# Reading a minibinder's interface with antibiotic biosynthesis monooxygenase

The target is a bacterial antibiotic biosynthesis monooxygenase.

Target sequence: MLIKTTGKTKHALPFSCAANSTERLSCSGAEASLLIIIAGVIRLDPSRIEEALKAAWPHVQGGQSQSGCLDYDWSFHPQEAGCIHVFERWKNEEALEAHLAGPHYKNMLATLGRFGVTAAEVSKYRIDAQSPVYDSSGKPRADFF

Starting binder sequence: SPTQQTLNFILAMIVVAPDDLEAAATTYESIKKYRDAGEASQEQFNALMEKARQAVGEVNDKVKDASVDEFVAFLQKKLDEVKAKRNQ

Folding the sequences together gives this model.
């Protein structure tokens, strides 16, 4: 079940303009221009997590300042000691690549290495569709519109 | 897997700053805990330690030609030093 992404009008295919088609656009220039979200969790010694986040803060600020960075947040999980939530939003693959090759990312990893990371589940997501959660009537909706 | 994703991330912390022995030792402790808990095999542990030795050995002559066992002992000594400083 592959979802077509064709840019065609709604008359030809429902959702064709919003559909993700990894097969058609995989590794193409069009996919390289898509938004990328980085999201996940990093776990480290609960007794050192506030110190770790403080030490990481200059590098977070550096990442936030980079061209093509739309969001860059590292925050405590309020209920799970030792858990850092990671959320980043990058304009495109090129912007993310520059960040990953640059000093802010490298310094971030080097800083975290001193605090005993015990788990990391952080993934990247290529975004081919986006719509608001709330429609014009203020109703929350799961479907894309 | 979550374990392999974690081990890959942890190895990257050594690779990006191979001259930071405190970070390398702290990271080694995390990998060792996975091995000791049975969540990583001795073979996986040795493979990760050899990759770490290669990275650290590029900037540290003491471990450039070390065996995996010698490198682990080197990091264990550093870890003991790091922990002793924390208790002062």

All structures and binding outcomes described here are computed predictions, not measurements.

## Helix 4 and the loop after helix 1

The starting binder serves as the first working design. R86Q replaces an arginine in its helix 4 that lies near another positive charge, target R48. Predicted affinity is essentially unchanged. The glutamine only grazes R48, and the apparent repulsion probably costs little to begin with. R86 stays.

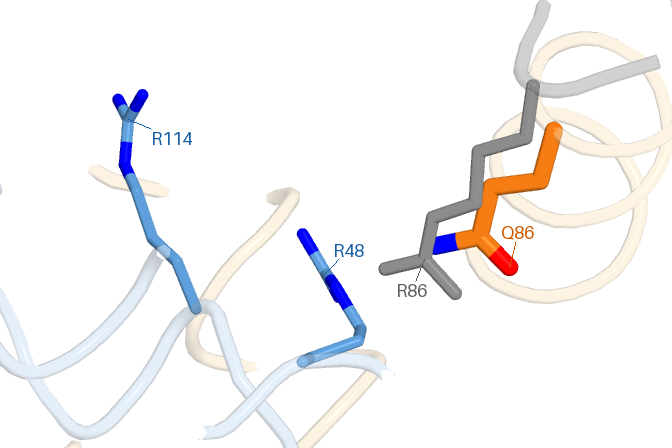
Binder R86Q beside target R48 and R114, with the old side chain in gray, the new one in orange and target residues in blue. Only one of the repeated predictions is pictured each time, with dashes for its possible hydrogen bonds; the text goes by what most predictions agree on, which may be fewer bonds.

A17F enlarges a loop alanine that rests against target A110. The variant is predicted to bind far worse and is set aside. It has no reliable placement on the target, so no new contacts can be read; the site may lack room for a ring.

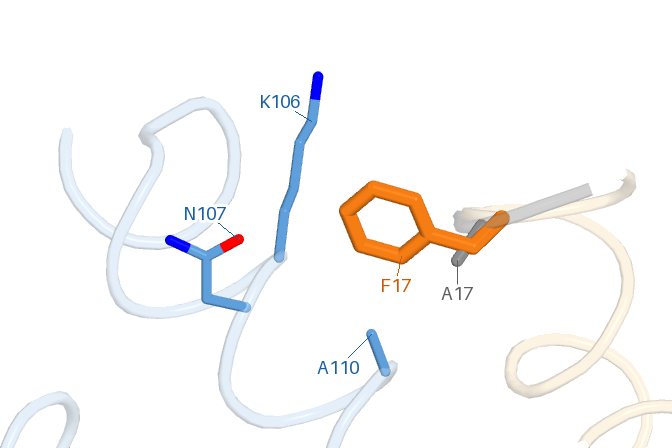
Binder A17F with target K106, N107 and A110.

In the same loop, D20I replaces the aspartate that forms a salt bridge with target R114. Predicted affinity falls sharply, and the binding arrangement becomes uncertain. Isoleucine cannot pair with a charge, so losing the bridge is a likely cause. The working design keeps D20.

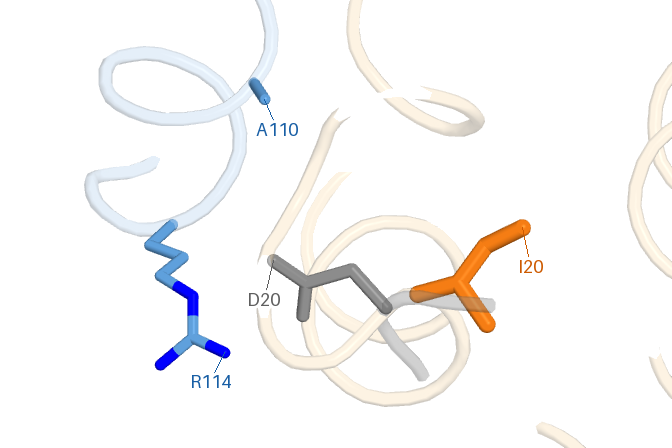
Binder D20I, overlaid on the earlier design's pose, with target A110 and R114.

## Along helices 1 and 2

V16R+Y34E changes a helix 1 valine that touches target L109 and a helix 2 tyrosine that hydrogen-bonds to the backbone of target T118. The pair ranks worse and is dropped. R16 bonds to the backbone of target L100 and lies against Y105, K106 and L109, but E34 finds no lasting partner, and binder A17 loses target A110. The losses may outweigh the gains, though neither replacement can be blamed alone.

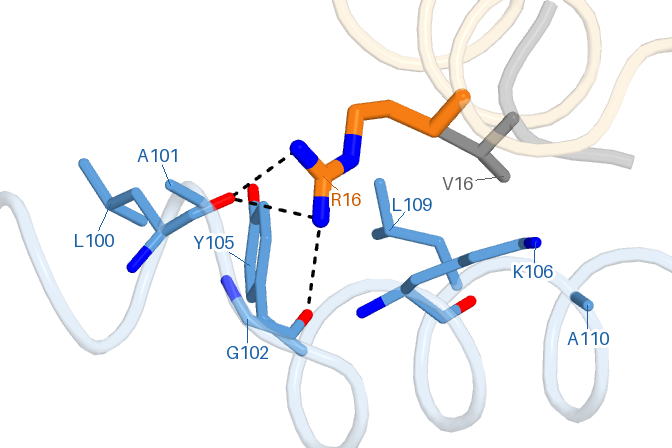
Binder V16R with target L100, Y105, K106 and L109.

E22D shortens a helix 2 glutamate that just brushes target R114. The prediction puts it about level with the working design, which keeps E22. Aspartate makes the same faint contact with the same charge, suggesting that the exact length of the acid matters little.

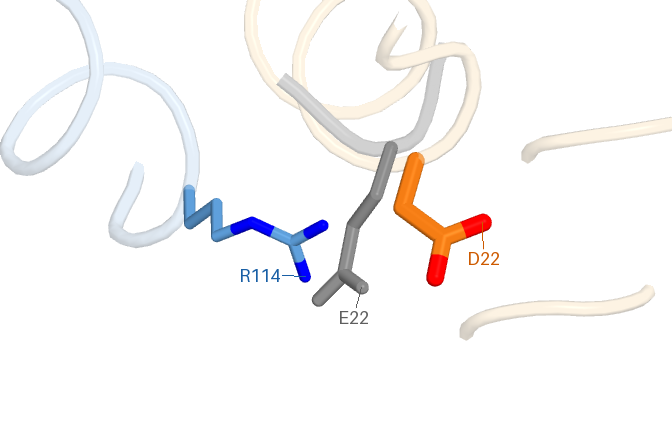
Binder E22D beside target R114.

Q5F+T6V alters neighbors in helix 1. Binder Q5 touches target E121, while T6 sits against target A119 and hydrogen-bonds to the backbone of A120. The combination is computed to be unfavorable and is not kept. F5 spreads across target A120, E121 and V122, and V6 retains A119, but the hydrogen bond disappears. Binder P2 and A17 also lose target E121 and A110, respectively. Valine resembles threonine in shape but lacks its hydroxyl, one plausible contributor to the joint result.

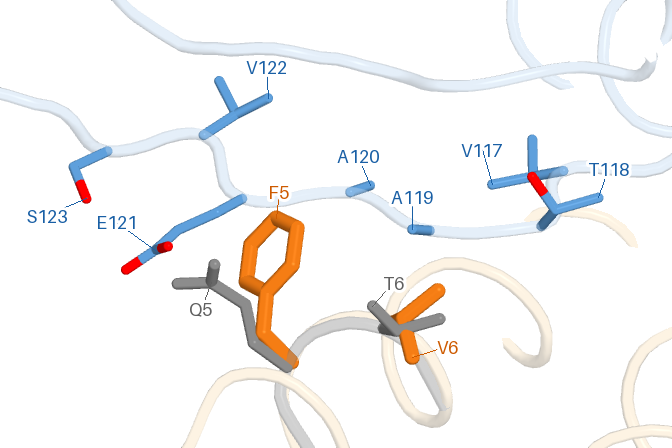
Binder Q5F+T6V along target V117 through S123.

A17Y+T26Y puts tyrosines in place of the loop alanine touching target A110 and a helix 2 threonine touching target R114. This variant comes out behind in the prediction and is discarded. Its position on the target is too uncertain to interpret. Crowding at binder position 17 would agree with A17F, but the effect of T26Y cannot be separated out.

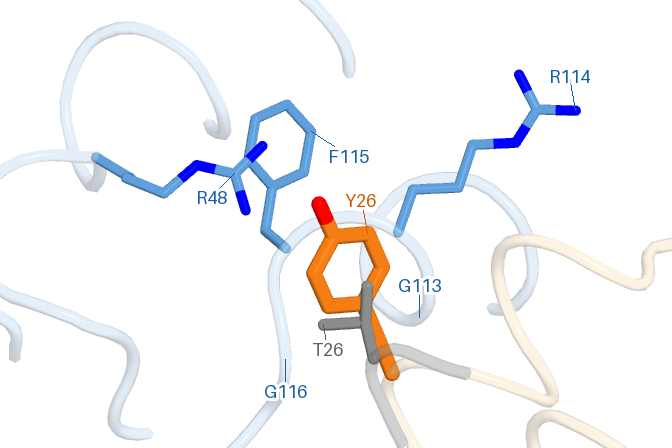
Binder T26Y with target R48 and G113 through G116.

F9V trims a helix 1 phenylalanine that nestles among target I42, L109, V117 and A120. Predicted affinity holds roughly steady, and F9 stays. Valine reaches only A120, and binder A17 loses target A110. The contacts do not explain why so much packing can go at so little cost, but the aromatic ring appears dispensable.

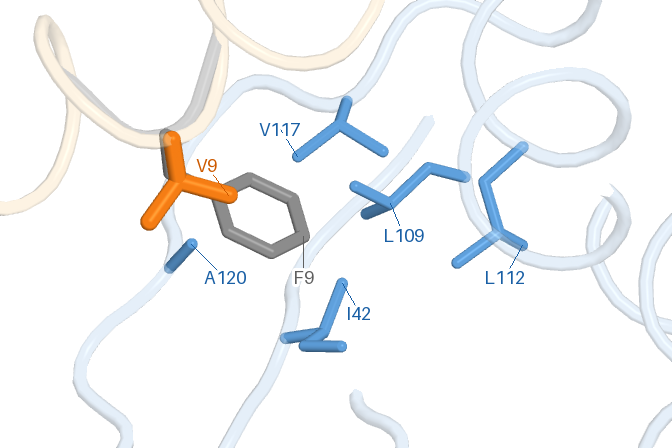
Binder F9V among target I42, L109, L112, V117 and A120.

D20Y+S30F replaces the aspartate paired with target R114 and a helix 2 serine that hydrogen-bonds to the backbone of target V117. The variant ranks far worse, so both original residues remain. No dependable complex emerges. Tyrosine lacks the aspartate's charge and phenylalanine the serine's hydroxyl; either loss, or the added bulk, could be responsible.

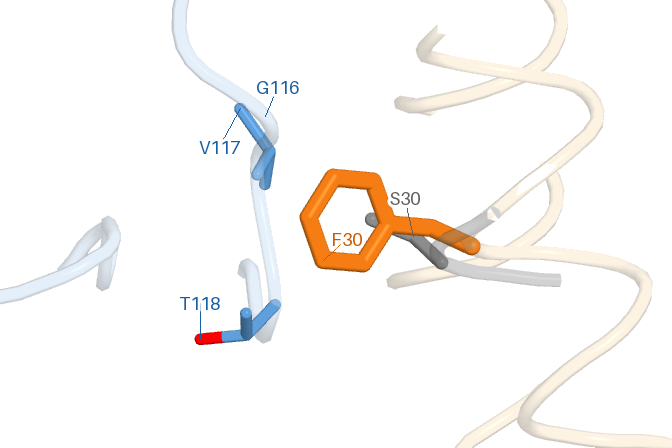
Binder S30F with target G116, V117 and T118.

E22R reverses the charge of the glutamate at the fringe of target R114. Predicted affinity falls steeply, and the replacement is rejected. The binder cannot be placed with any assurance. Repulsion from R114 or the loss of a helpful negative charge may be at work, and either would fit the tolerance for aspartate.

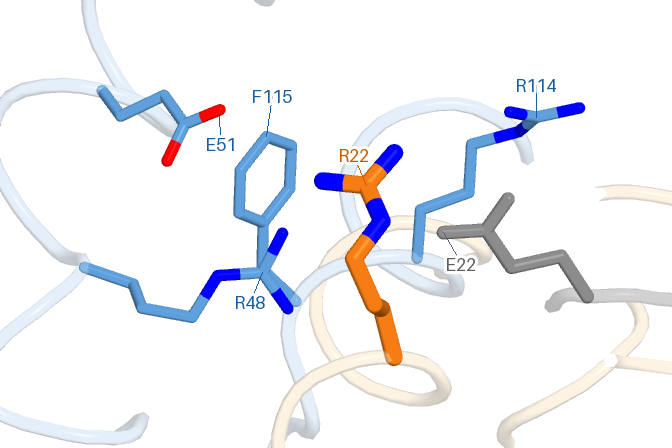
Binder E22R, overlaid on the earlier design's pose, with target R48, E51, R114 and F115.

I10R replaces a helix 1 isoleucine lying against target V117. It is computed to be strongly unfavorable and is not adopted. The modelled complex is unreliable, but a reasonable inference is that a long, charged side chain, which is costly to remove from water, makes a poor partner for a nonpolar valine.

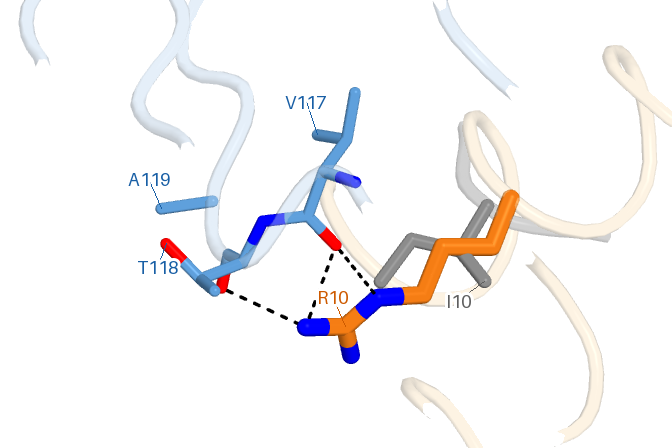
Binder I10R with target V117, T118 and A119.

F9K puts lysine where the binder's phenylalanine meets target I42, L109, V117 and A120. The variant comes out far behind in the prediction, with no well-defined binding mode, and F9 is retained. Since valine is tolerated here, the trouble is probably the charge entering a hydrophobic patch more than the missing ring.

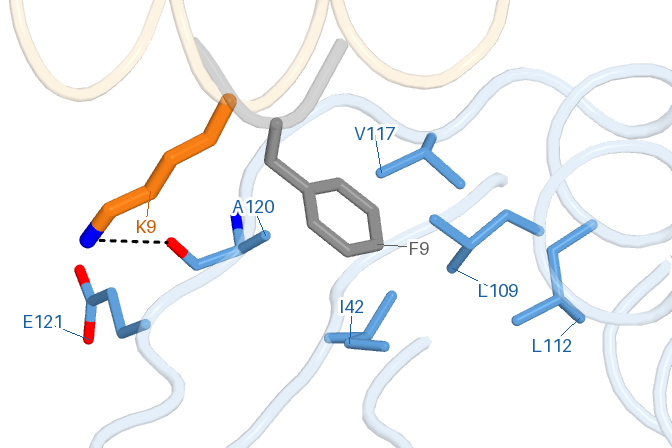
Binder F9K among target I42, L109, V117 and A120.

E22F exchanges the glutamate that skims target R114 for an uncharged ring. It is predicted to bind far worse, leaving the working design as it is. There is no trustworthy structure to inspect. However, phenylalanine and arginine both fare badly here while aspartate does not, which points to the lost negative charge as the shared cause.

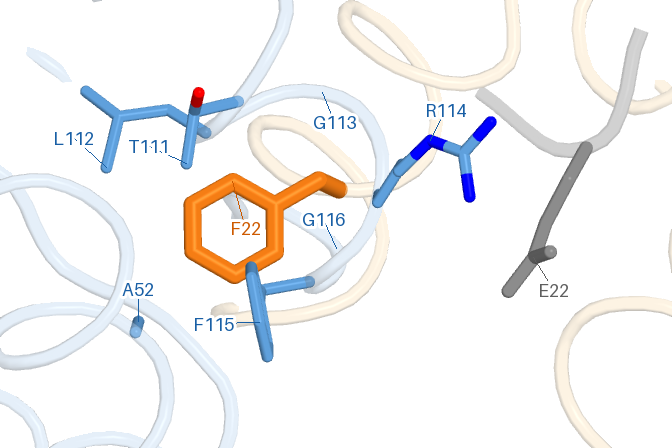
Binder E22F, overlaid on the earlier design's pose, with target A52 and T111 through G116.

P2Y replaces the proline at the start of helix 1, which touches target E121. The variant ranks about the same and is not carried forward. Tyrosine touches that same glutamate, suggesting that this end of the helix accepts a larger residue but gains little from it.

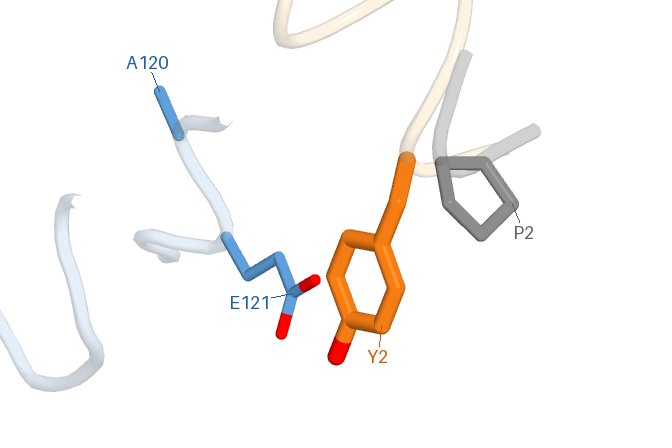
Binder P2Y beside target A120 and E121.

D20E+Y34N lengthens the acid paired with target R114 and shortens the residue that hydrogen-bonds to the backbone of target T118. Predicted affinity falls a long way, and neither replacement is kept. The binder's placement is again doubtful. The salt bridge may depend on aspartate's geometry, or asparagine may be too short to reach T118; this variant cannot distinguish the two.

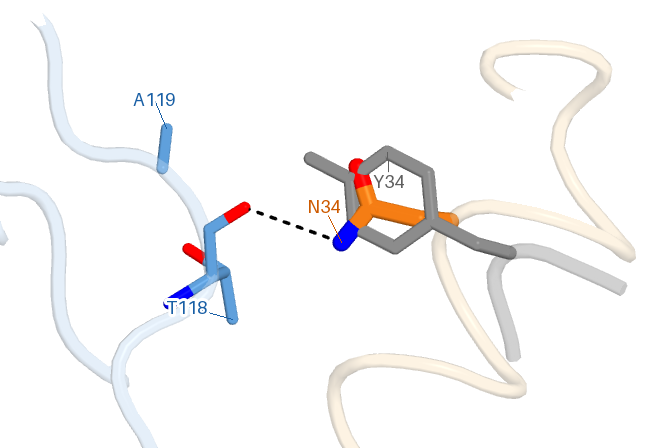
Binder Y34N with target T118 and A119.

## Helix 3

L48M+A52G changes two helix 3 residues, neither in sustained contact with the target. The pair ranks better and becomes the working design. M48 and G52 make no lasting contact either, yet binder D19 gains a salt bridge with target K106, and binder D20 and A23 now lie against target A110. A flexible methionine and a smaller glycine may let the binder's helices settle differently, seating the loop more closely. That mechanism is an inference, and the credit belongs to the pair.

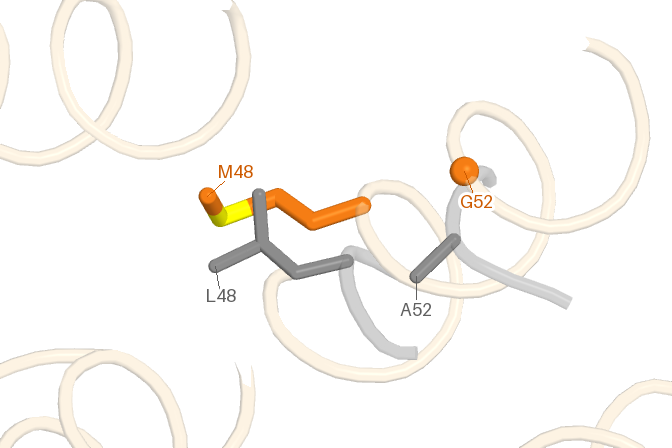
Binder L48M+A52G, with no target residue near enough to be drawn.

## The contact face of helices 1 and 2

With L48M+A52G in place, I10L swaps the isoleucine against target V117 for its isomer. Predicted affinity rises greatly, and the replacement joins the working design. Leucine still touches V117, while binder T26 loses its contact with target R114, so the contacts alone do not explain the gain. Leucine branches farther from the backbone and generally suits helices better. It may improve the fit while preserving the nonpolar character that I10R gives up.

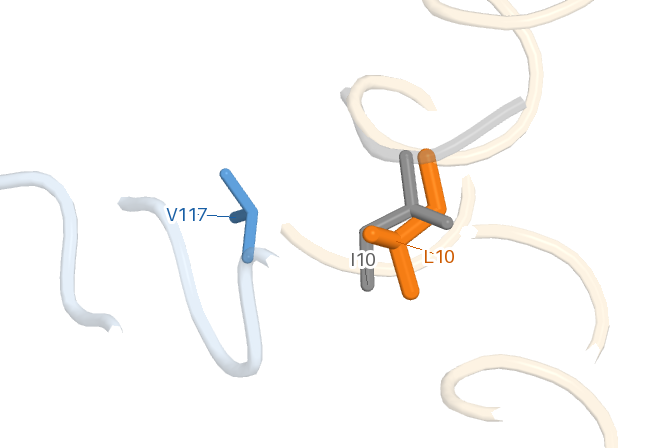
Binder I10L beside target V117.

F9N+A23K replaces the phenylalanine among target I42, L109, V117 and A120, along with a helix 2 alanine against target A110, G113 and R114. The variant ranks far worse than the working design and is dropped. N9 touches only A120, hydrogen-bonding to its backbone, while K23 lies against target L109, A110 and G113.

Binder T26 gains a hydrogen bond to the backbone of target G113, but binder T6 loses a backbone-to-backbone bond with A120. Binder M13 and V16 also lose target L112 and K106, respectively. A polar residue in the hydrophobic patch, a long one in the alanine's place, or both may be shifting helix 1.

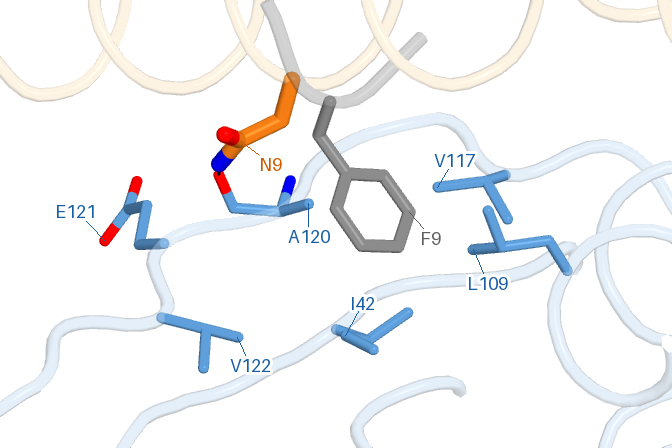
Binder F9N with target I42, L109, V117 and A120.

## What the target wants from a binder

The best design overall carries I10L+L48M+A52G. It is predicted to bind far better than the starting binder, and its interface is modelled with confidence.

Final binder sequence: SPTQQTLNFLLAMIVVAPDDLEAAATTYESIKKYRDAGEASQEQFNAMMEKGRQAVGEVNDKVKDASVDEFVAFLQKKLDEVKAKRNQ

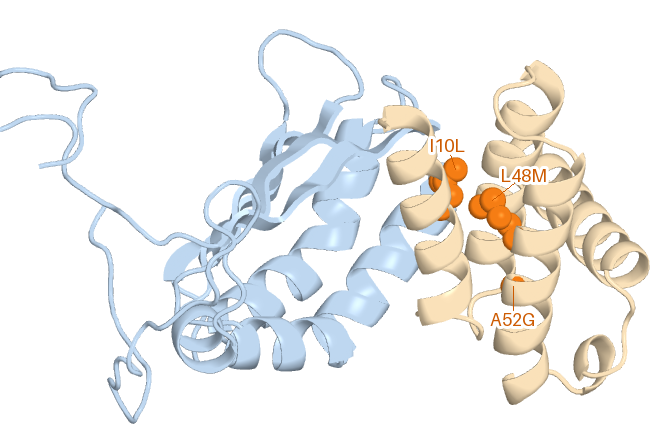
The whole final complex, with the target in pale blue, the binder in pale orange and the side chains changed by I10L+L48M+A52G as orange spheres.

The predictions favor a nonpolar face on helix 1, where binder F9, L10, M13 and V16 cover the target patch around I42, L109, L112, V117 and A120. Leucine is strongly preferred to isoleucine at position 10, at least alongside M48 and G52, a pair that seems to help indirectly. Position 9 accepts phenylalanine or valine. Positive charge at either 9 or 10 is best avoided.

Beside that patch, the predictions favor acids. In the final complex, binder D20 and E22 both form salt bridges with target R114, and binder D19 pairs with target K106. Aspartate is the supported choice at position 20, while either acid serves at 22. Every variant that removes the charge at 20 or 22 ranks far worse, even though E22 initially looks marginal. Alanine is preferred to an aromatic ring at binder position 17 and may also suit position 23.

Hydroxyl groups appear worth keeping at binder T6, S30 and Y34, which hydrogen-bond to the target backbone at A120, V117 and T118, respectively, although each is changed only as part of a pair. Binder positions 2 and 86 are indifferent to the replacements tried. Above all, the predictions favor a well-fitted hydrophobic helix against target L109 and V117, with negative charge facing target R114.